Client: The target is a competence protein from Bacillaceae, possibly a single domain of it: MKILENYKITTDTMALVEEYHQDYNSIIYDKNGTYYSKQTVRSLLNEACIERISTYDGRIKAVRQRFPYRKKTPLVICLQERICAFPTTSPDNYGCKWIFPYHLHMGTMKDGQLIASFKNGVQLTLSCSFYVFNRQRERTANCLNYFESNLSN

The starting design is a minibinder of 92 residues: MSKSFKILLKMLEYMKDLIKYMKKNPNIPDSKIFALKKFREKQVKIISSDDFDEDDEESVKDAIKNIQSFFYIIFAGSEILELFIEFLKRVM

Computed backbone of the complex, before any changes:
Amino acid sequence: MKILENYKITTDTMALVEEYHQDYNSIIYDKNGTYYSKQTVRSLLNEACIERISTYDGRIKAVRQRFPYRKKTPLVICLQERICAFPTTSPDNYGCKWIFPYHLHMGTMKDGQLIASFKNGVQLTLSCSFYVFNRQRERTANCLNYFESNLSN
Amino acid sequence: MSKSFKILLKMLEYMKDLIKYMKKNPNIPDSKIFALKKFREKQVKIISSDDFDEDDEESVKDAIKNIQSFFYIIFAGSEILELFIEFLKRVM
């Protein structure tokens, strides 16, 4: 299994999962395949922001200045490409997964567990409730719509 | 020292003891031992930083919940999770 060191978040990125493993620190779900990377989830997100002359923290703060989303704040990475993601739990909690909603098909409950299904058939088990999952989808869409409309002004 | 912060510190100390126990048990994968070690190291760093306020009840309770979440996820269906739950009954 190849372990990446320089993955870059693109429009193909579907989800990011943190892992405490000897050889890698993240699992990357991409349209083109599942990758394992030495990069952490936070560094992957921050590097994507740096490519747009910003930082993870800066973009989180911007969202919080316009929305009351103090916990599980969505991240808007690129308005032009519509790259954005939401965390399923607090980003500091183990088990937090970052979901890129463009690629989501639906969330379903199966045996008390939430399953996120992506448009390409990939499925992930999530540790958040169905309510939280749908709230996070709505919040992310609200952020995108707000910031896109402000660019035209 | 708050009661919640004392519990948090006891959880971190218990994790050290649990790692020693796990190393002696051949049925426990090395990957889970490594994950617990790395997770504990990160928690110790967070709690020891200048940014962590041990007097902020919400922050301390969030740290406790994060440890619980880790155990429920990593050790689901295992003896290790059962041991952790029994430990929690004793300290909470």
């Amino acid at each position: 299994m190849k372990i990446l060191e320089n993955y870059k978040i693109t429009t193909d990125t579907m989800a990011l999962v943190e892992e405490y493993h000897q050889d890698y620190n993240s699992i990357i779900y991409d349209k083109n395949g599942t990758y394992y990377s030495k990069q952490t989830v936070r560094s992957l997100l921050n590097e994507a922001c740096i490519e747009r002359i910003s930082t993870y923290d800066g973009r989180i703060k911007a969202v919080r200045q316009r929305f009351p989303y103090r916990k599980k704040t969505p991240l808007v990475i690129c308005l032009q490409e519509r790259i954005c993601a939401f965390p399923t739990t607090s980003p500091d909690n183990y088990g937090c997964k970052w979901i890129f909603p463009y690629h989501l098909h639906m969330g379903t409950m199966k045996d008390g567990q939430l399953i996120a299904s992506f448009k390409n058939g990939v499925q992930l088990t999530l540790s958040c409730s169905f309510y939280v999952f749908n709230r996070q989808r709505e919040r992310t869409a609200n952020c995108l719509n707000y910031f896109e409309s402000n660019l035209s002004n | 020292m708050s009661k919640s912060f004392k519990i948090l510190l006891k959880m971190l100390e218990y994790m050290k003891d649990l790692i020693k126990y796990m190393k002696k048990n051949p049925n426990i994968p090395d990957s889970k031992i490594f994950a617990l070690k790395k997770f504990r190291e990160k928690q110790v760093k967070i709690i020891s930083s200048d940014d962590f306020d041990e007097d902020d009840e919400e922050s301390v309770k969030d740290a406790i919940k994060n440890i619980q979440s880790f155990f429920y996820i990593i050790f689901a269906g295992s003896e290790i999770l059962e041991l952790f739950i029994e430990f929690l009954k004793r300290v909470m």

What does the site look like?

Consultant: It is mostly loops, with two target tyrosines as landmarks. The binder's second helix sets F34, K38, F39 and K42 against the target's Y20. Its third helix rests F70, I73 and I74 on the target's Y94, while N66 hydrogen-bonds to the backbone nearby. Salt bridges link binder K42 to target E18, and binder E58 to target K71. All structures and binding effects here are computed, not measured.

Client: With the start as the baseline, the first step is F34→W + K38→R + D62→E. F34 lies against the target's Y20, H21 and Q22, K38 against Y20, and D62 grazes N93.

Consultant: Predicted binding is reduced, and the model cannot place the binder reliably. Each edit preserves chemical character but adds size, so crowding is plausible, though no single edit can be blamed. The baseline stays.

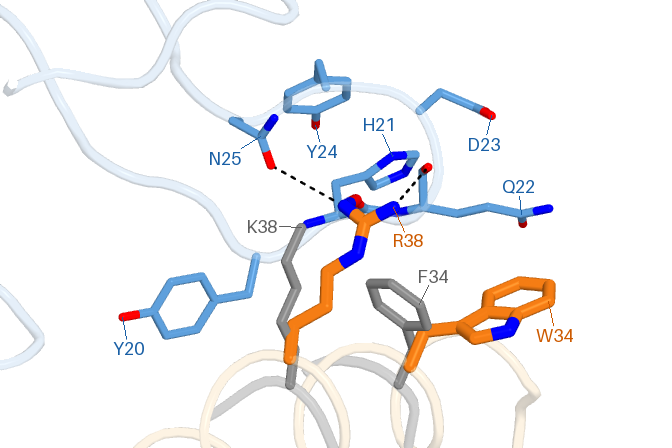
F34→W and K38→R beside target residues Y20 to N25, with old side chains gray, new ones orange and the target's residues blue. The close-ups each come from a single predicted structure, whose polar contacts are dashed; the text counts only contacts that most of the models share.

Client: What about F34→V + I73→A + V in place of I74, that is, I74→V? F34 spans the target's Y20 to Q22, and both isoleucines, in the third helix, touch its Y94.

Consultant: Predicted affinity increases greatly, and this becomes the baseline. V34 touches only Q22, while A73 and V74 still reach Y94. The binder's K38 gains a hydrogen bond to the target's H21 backbone, K42 now lies along E18, and I46 meets D92, although F70 loses Y20. Smaller hydrophobic side chains may let the helices settle more snugly, but the credit belongs to the edits together.

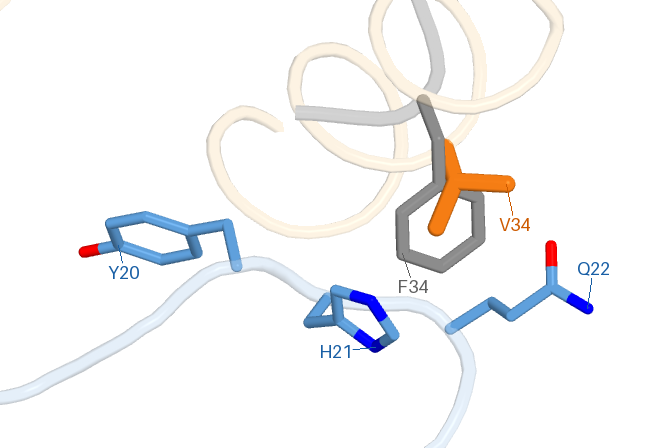
F34→V next to the target's Y20, H21 and Q22.

Client: Next is V34→A + A35→V + F70→G. V34 touches the target's Q22, A35 brushes Y20, and F70 rests on Y94.

Consultant: The modelled interface deteriorates sharply, leaving no dependable placement. Glycine removes the ring that meets Y94 and tends to loosen a helix, while valine at 35 might crowd Y20. None of these edits is kept.

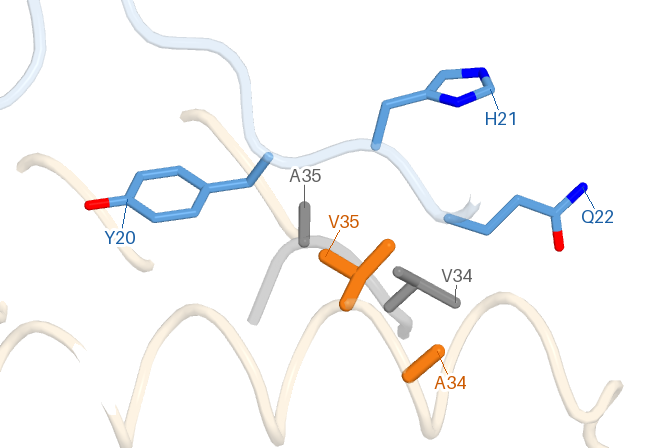
A35→V and V34→A near the target's Y20, H21 and Q22.

Client: And K38→F + K42→M + F70→P? K38 lies on the target's Y20 and hydrogen-bonds to N25 and the H21 backbone. K42 touches Y20 and pairs with E18, and F70 sits against Y94.

Consultant: That variant is far less likely to bind, by the model, and its position is uncertain. Neither phenylalanine nor methionine can make a lysine's polar bonds, and proline disrupts helical backbone bonding. Any of these could account for the result. The baseline holds.

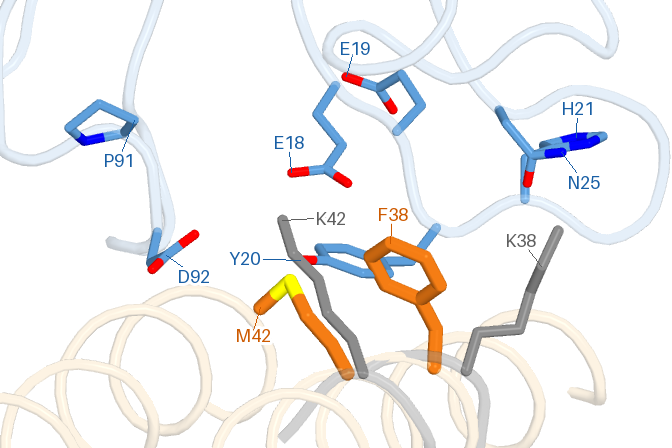
K38→F and K42→M, with the variant laid onto the earlier design's pose, near the target's E18, Y20, H21 and N25.

Client: What happens with K42→E + E58→R? The old residues form salt bridges with the target's E18 and K71, respectively.

Consultant: Predicted affinity decreases steeply, with no trustworthy complex, so the pair is dropped. Both edits put like charges where opposite charges meet in the baseline. Repulsion is the natural inference, though the share of each bridge is unknown.

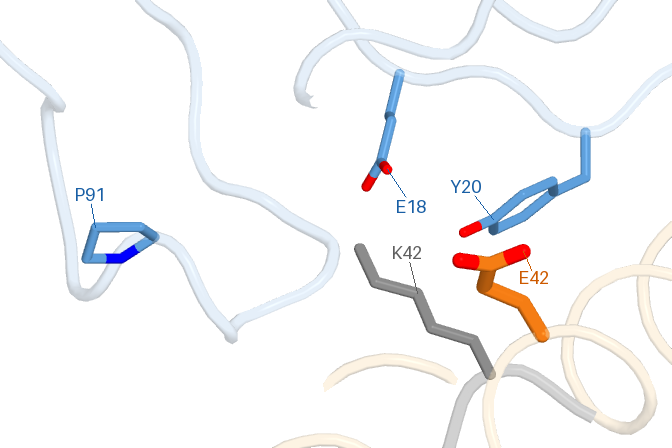
K42→E beside the target's E18, Y20 and P91.

Client: Then comes A35→L + E58→W + F70→Y. A35 lightly touches the target's Y20, E58 pairs with its K71, and F70 contacts Y94.

Consultant: Predicted binding is much reduced, and the model settles on no clear arrangement. Tryptophan gives up the salt bridge, leucine may need more room than position 35 offers, and tyrosine adds a hydroxyl that may lack a partner. The baseline remains, and this step cannot say whether tyrosine alone would be tolerated.

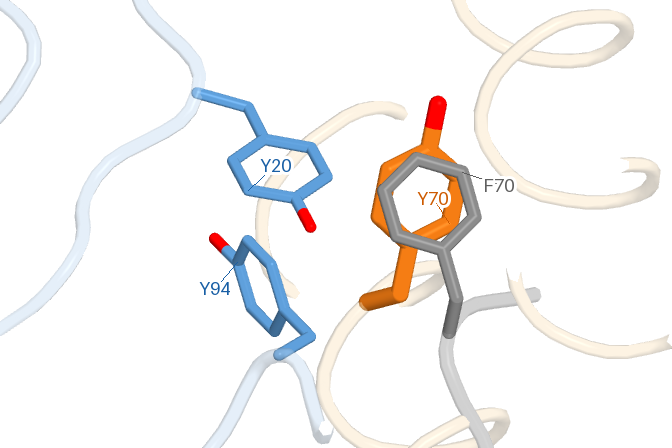
F70→Y with the target's Y20 and Y94.

Client: How about D51→K + F71→M? The binder's D51 is in a loop and its F71 in the third helix, and neither has a lasting contact with the target.

Consultant: The modelled interface improves, and both edits enter the baseline. K51 forms a salt bridge with D57, on a target helix, while M71 makes no steady contact. Replacing a negative charge with a positive one near an aspartate is the likeliest explanation, although an indirect contribution from M71 cannot be excluded.

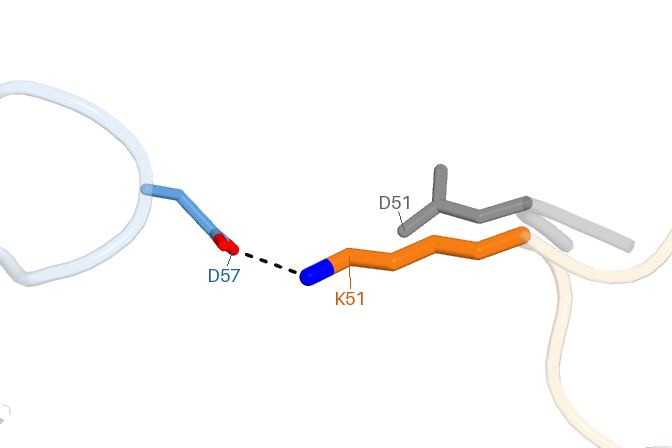
D51→K and the target's D57.

Client: Now S4→N + D30→K, in the first and second helices. Neither old residue touches the target consistently.

Consultant: Predicted binding is essentially unchanged, so the baseline stands. Neither new side chain finds a partner, which may be why this charge reversal matters so little. The binder's V74 loses its contact with the target's Y94, suggesting that this particular contact is dispensable.

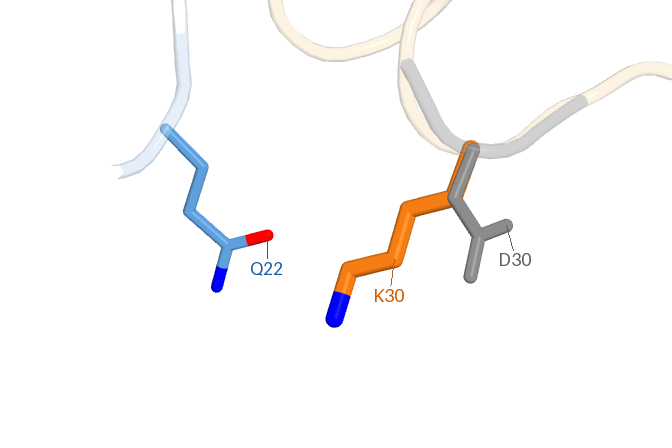
D30→K with the target's Q22.

Client: What of F39→L + N66→Q + V74→M? F39 leans on the target's Y20 and V74 on Y94. N66 touches N93 and hydrogen-bonds to the backbone of D92 and Y94.

Consultant: Here predicted affinity decreases a great deal, and the binder has no reliable position. Backbone hydrogen bonds demand precise geometry, so glutamine's extra carbon could misplace the amide. Losing the ring at 39 or adding length at 74 could also matter. All are discarded.

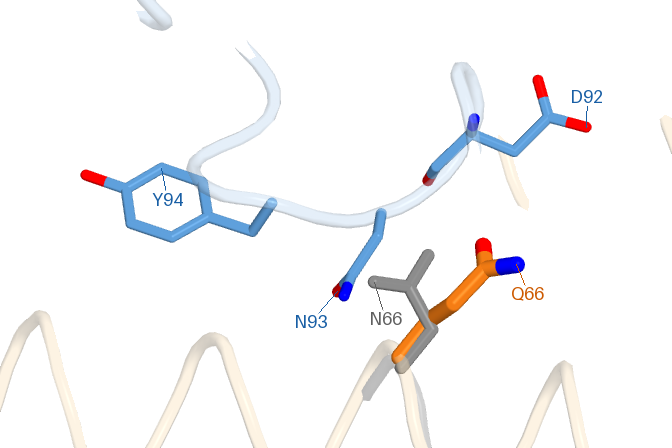
N66→Q alongside the target's D92, N93 and Y94.

Client: Suppose the step is K51→Q + F70→V. K51 bridges to the target's D57, and F70 lies on Y94.

Consultant: By the model, the design is much less likely to bind, and no convincing complex emerges. Glutamine lacks the charge to pair with D57, and valine offers Y94 far less surface than a ring does. The two losses cannot be separated, and the baseline is retained.

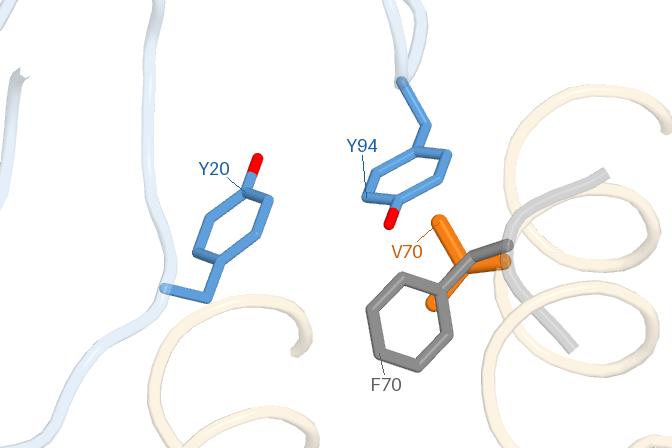
F70→V near the target's Y20 and Y94.

Client: Next, V34→Q + F39→I + F70→I. The old residues touch the target's Q22, Y20 and Y94, in that order.

Consultant: The modelled interface deteriorates badly, and the placement becomes doubtful. Each target tyrosine loses an aromatic partner. Isoleucine is hydrophobic too, but its branched shape may substitute poorly for a flat ring, and the polar glutamine could contribute as well. Nothing is carried forward.

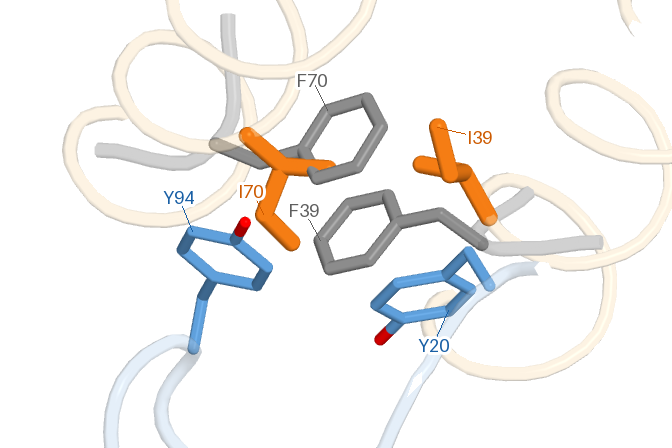
F70→I and F39→I with the target's Y20 and Y94.

Client: And V34→Y + F70→I? Again V34 meets the target's Q22 and F70 its Y94, while F39 stays in place.

Consultant: Predicted binding is strongly reduced, so the baseline stays, but this time there are contacts to read. Y34 touches H21 and Q22, I70 still reaches Y94, and V74 slips off Y94. Merely touching these residues appears insufficient. A ring at 34 may bring back the bulk of the starting design, and isoleucine at 70 may fit less well than phenylalanine.

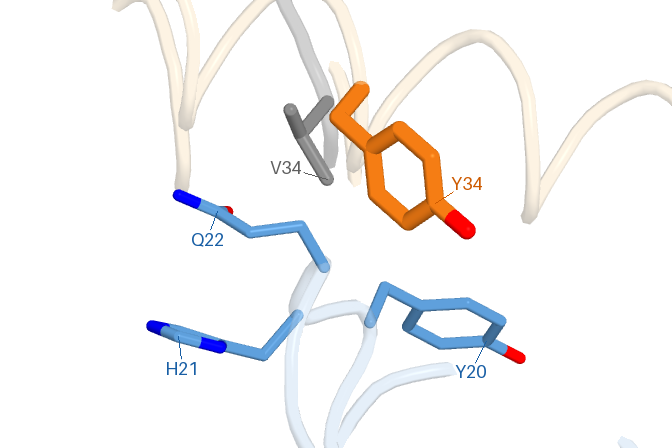
V34→Y beside the target's Y20, H21 and Q22.

Client: What about A35→V + K38→M + K42→R? A35 skims the target's Y20. K38 lies against Y20 and H21, bonding to N25 and the H21 backbone, and K42 contacts Y20 and pairs with E18.

Consultant: There is a large decrease in predicted affinity, with the binding geometry unresolved. Methionine mimics lysine's carbon chain but lacks its hydrogen-bonding tip. Arginine keeps the charge with a broader end, and valine adds bulk beside Y20. Any could be responsible, and none is kept.

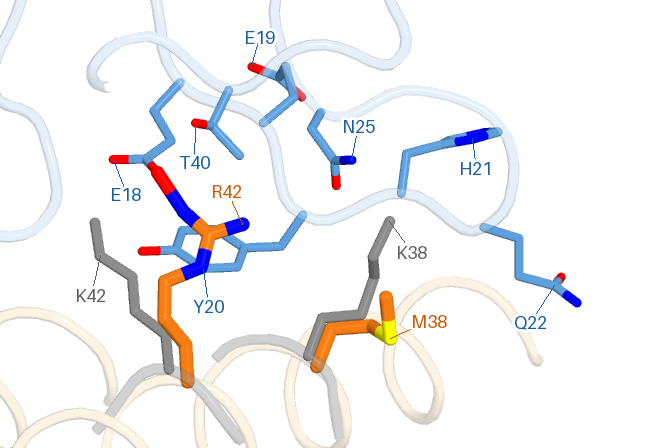
K42→R and K38→M near the target's E18, Y20, H21 and N25.

Client: Then K38→R + F39→L + K42→Q? All the old residues touch the target's Y20, with K38 also bonding to H21 and N25, and K42 to E18.

Consultant: This is far less likely to bind, by the model, which finds no secure placement. Glutamine cannot form the E18 salt bridge, leucine removes a ring from Y20, and arginine may not reproduce lysine's bonding geometry. The baseline is unaltered.

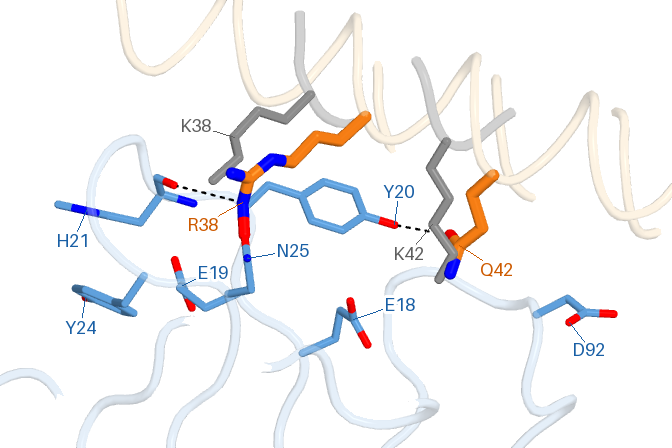
K38→R and K42→Q near the target's E18, Y20, H21 and N25.

Client: How does K10→S + K37→Q + S69→T fare? The lysines, in the first and second helices, have no steady target contact, and S69 in the baseline only grazes the target's Y94.

Consultant: Predicted binding is improved, making this the baseline. S10 and Q37 have no steady contact either, and T69 still just brushes Y94. The contacts do not explain the gain.

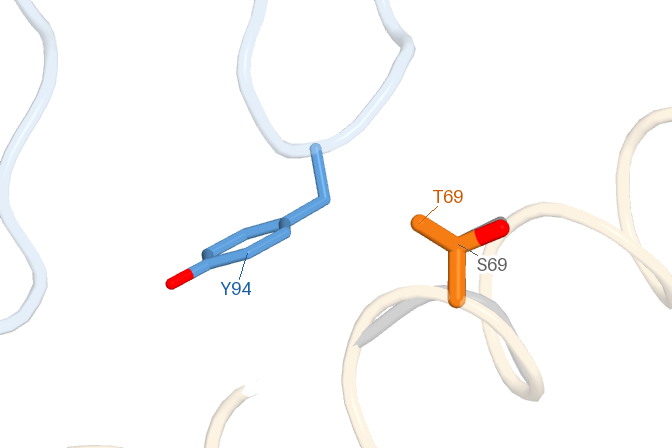
S69→T next to the target's Y94.

Client: And M1→P + S4→N? Both sit at the binder's N-terminus, with no regular target contact.

Consultant: Predicted affinity stays about level, and the edits are not adopted. Neither new residue engages the target, as expected so far from the site.

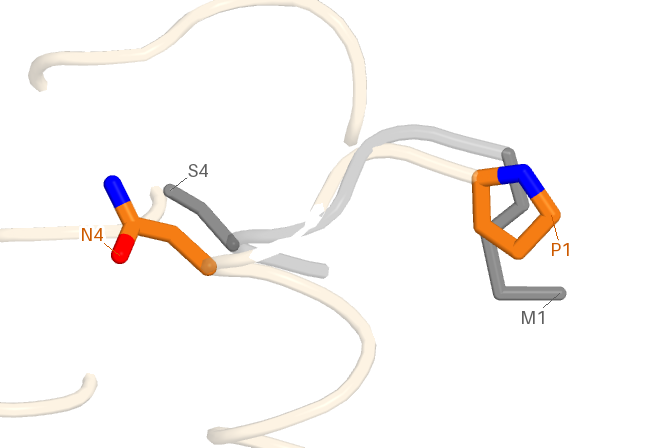
M1→P and S4→N, with no target residue close enough to be drawn.

Client: Which design comes out best overall?

Consultant: The one carrying K10→S + F34→V + K37→Q + D51→K + S69→T + F71→M + I73→A + I74→V. Its predicted binding is greatly improved over the start, and the model is confident of its interface.

Its sequence is: MSKSFKILLSMLEYMKDLIKYMKKNPNIPDSKIVALQKFREKQVKIISSDKFDEDDEESVKDAIKNIQTFMYAVFAGSEILELFIEFLKRVM

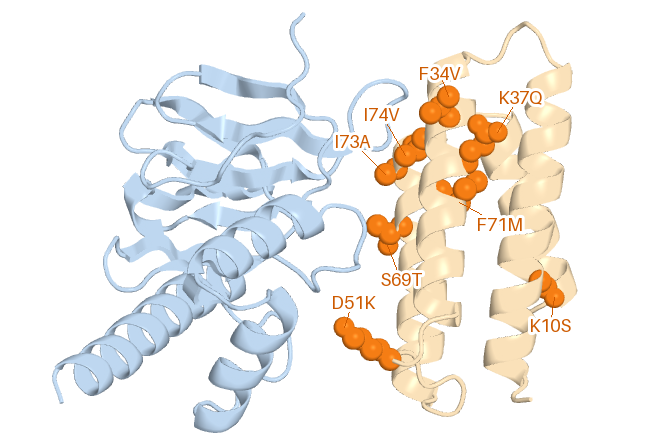
The whole final complex, with the target pale blue, the binder pale orange and the side chains that differ from the start as orange spheres.

Client: So what does this target want from a binder?

Consultant: The predictions favor a phenylalanine against each target tyrosine, F39 on Y20 and F70 on Y94, with compact hydrophobic residues nearby: V34 by Q22, and A73 and V74 by Y94. The binder's I46 adds contact with the target's D92.

For polar contacts, they favor lysine at 38 for the target's N25 and H21 backbone, and asparagine at 66 for the backbone of D92 and Y94. Charges should be complementary, with binder K42, K51 and E58 facing target E18, D57 and K71.

They argue against rings at 34, extra bulk at 35, replacing F39, F70, K38 or N66, and neutralizing or reversing the salt bridges. Because every step combines edits, these are patterns across variants, and no single position's contribution is isolated.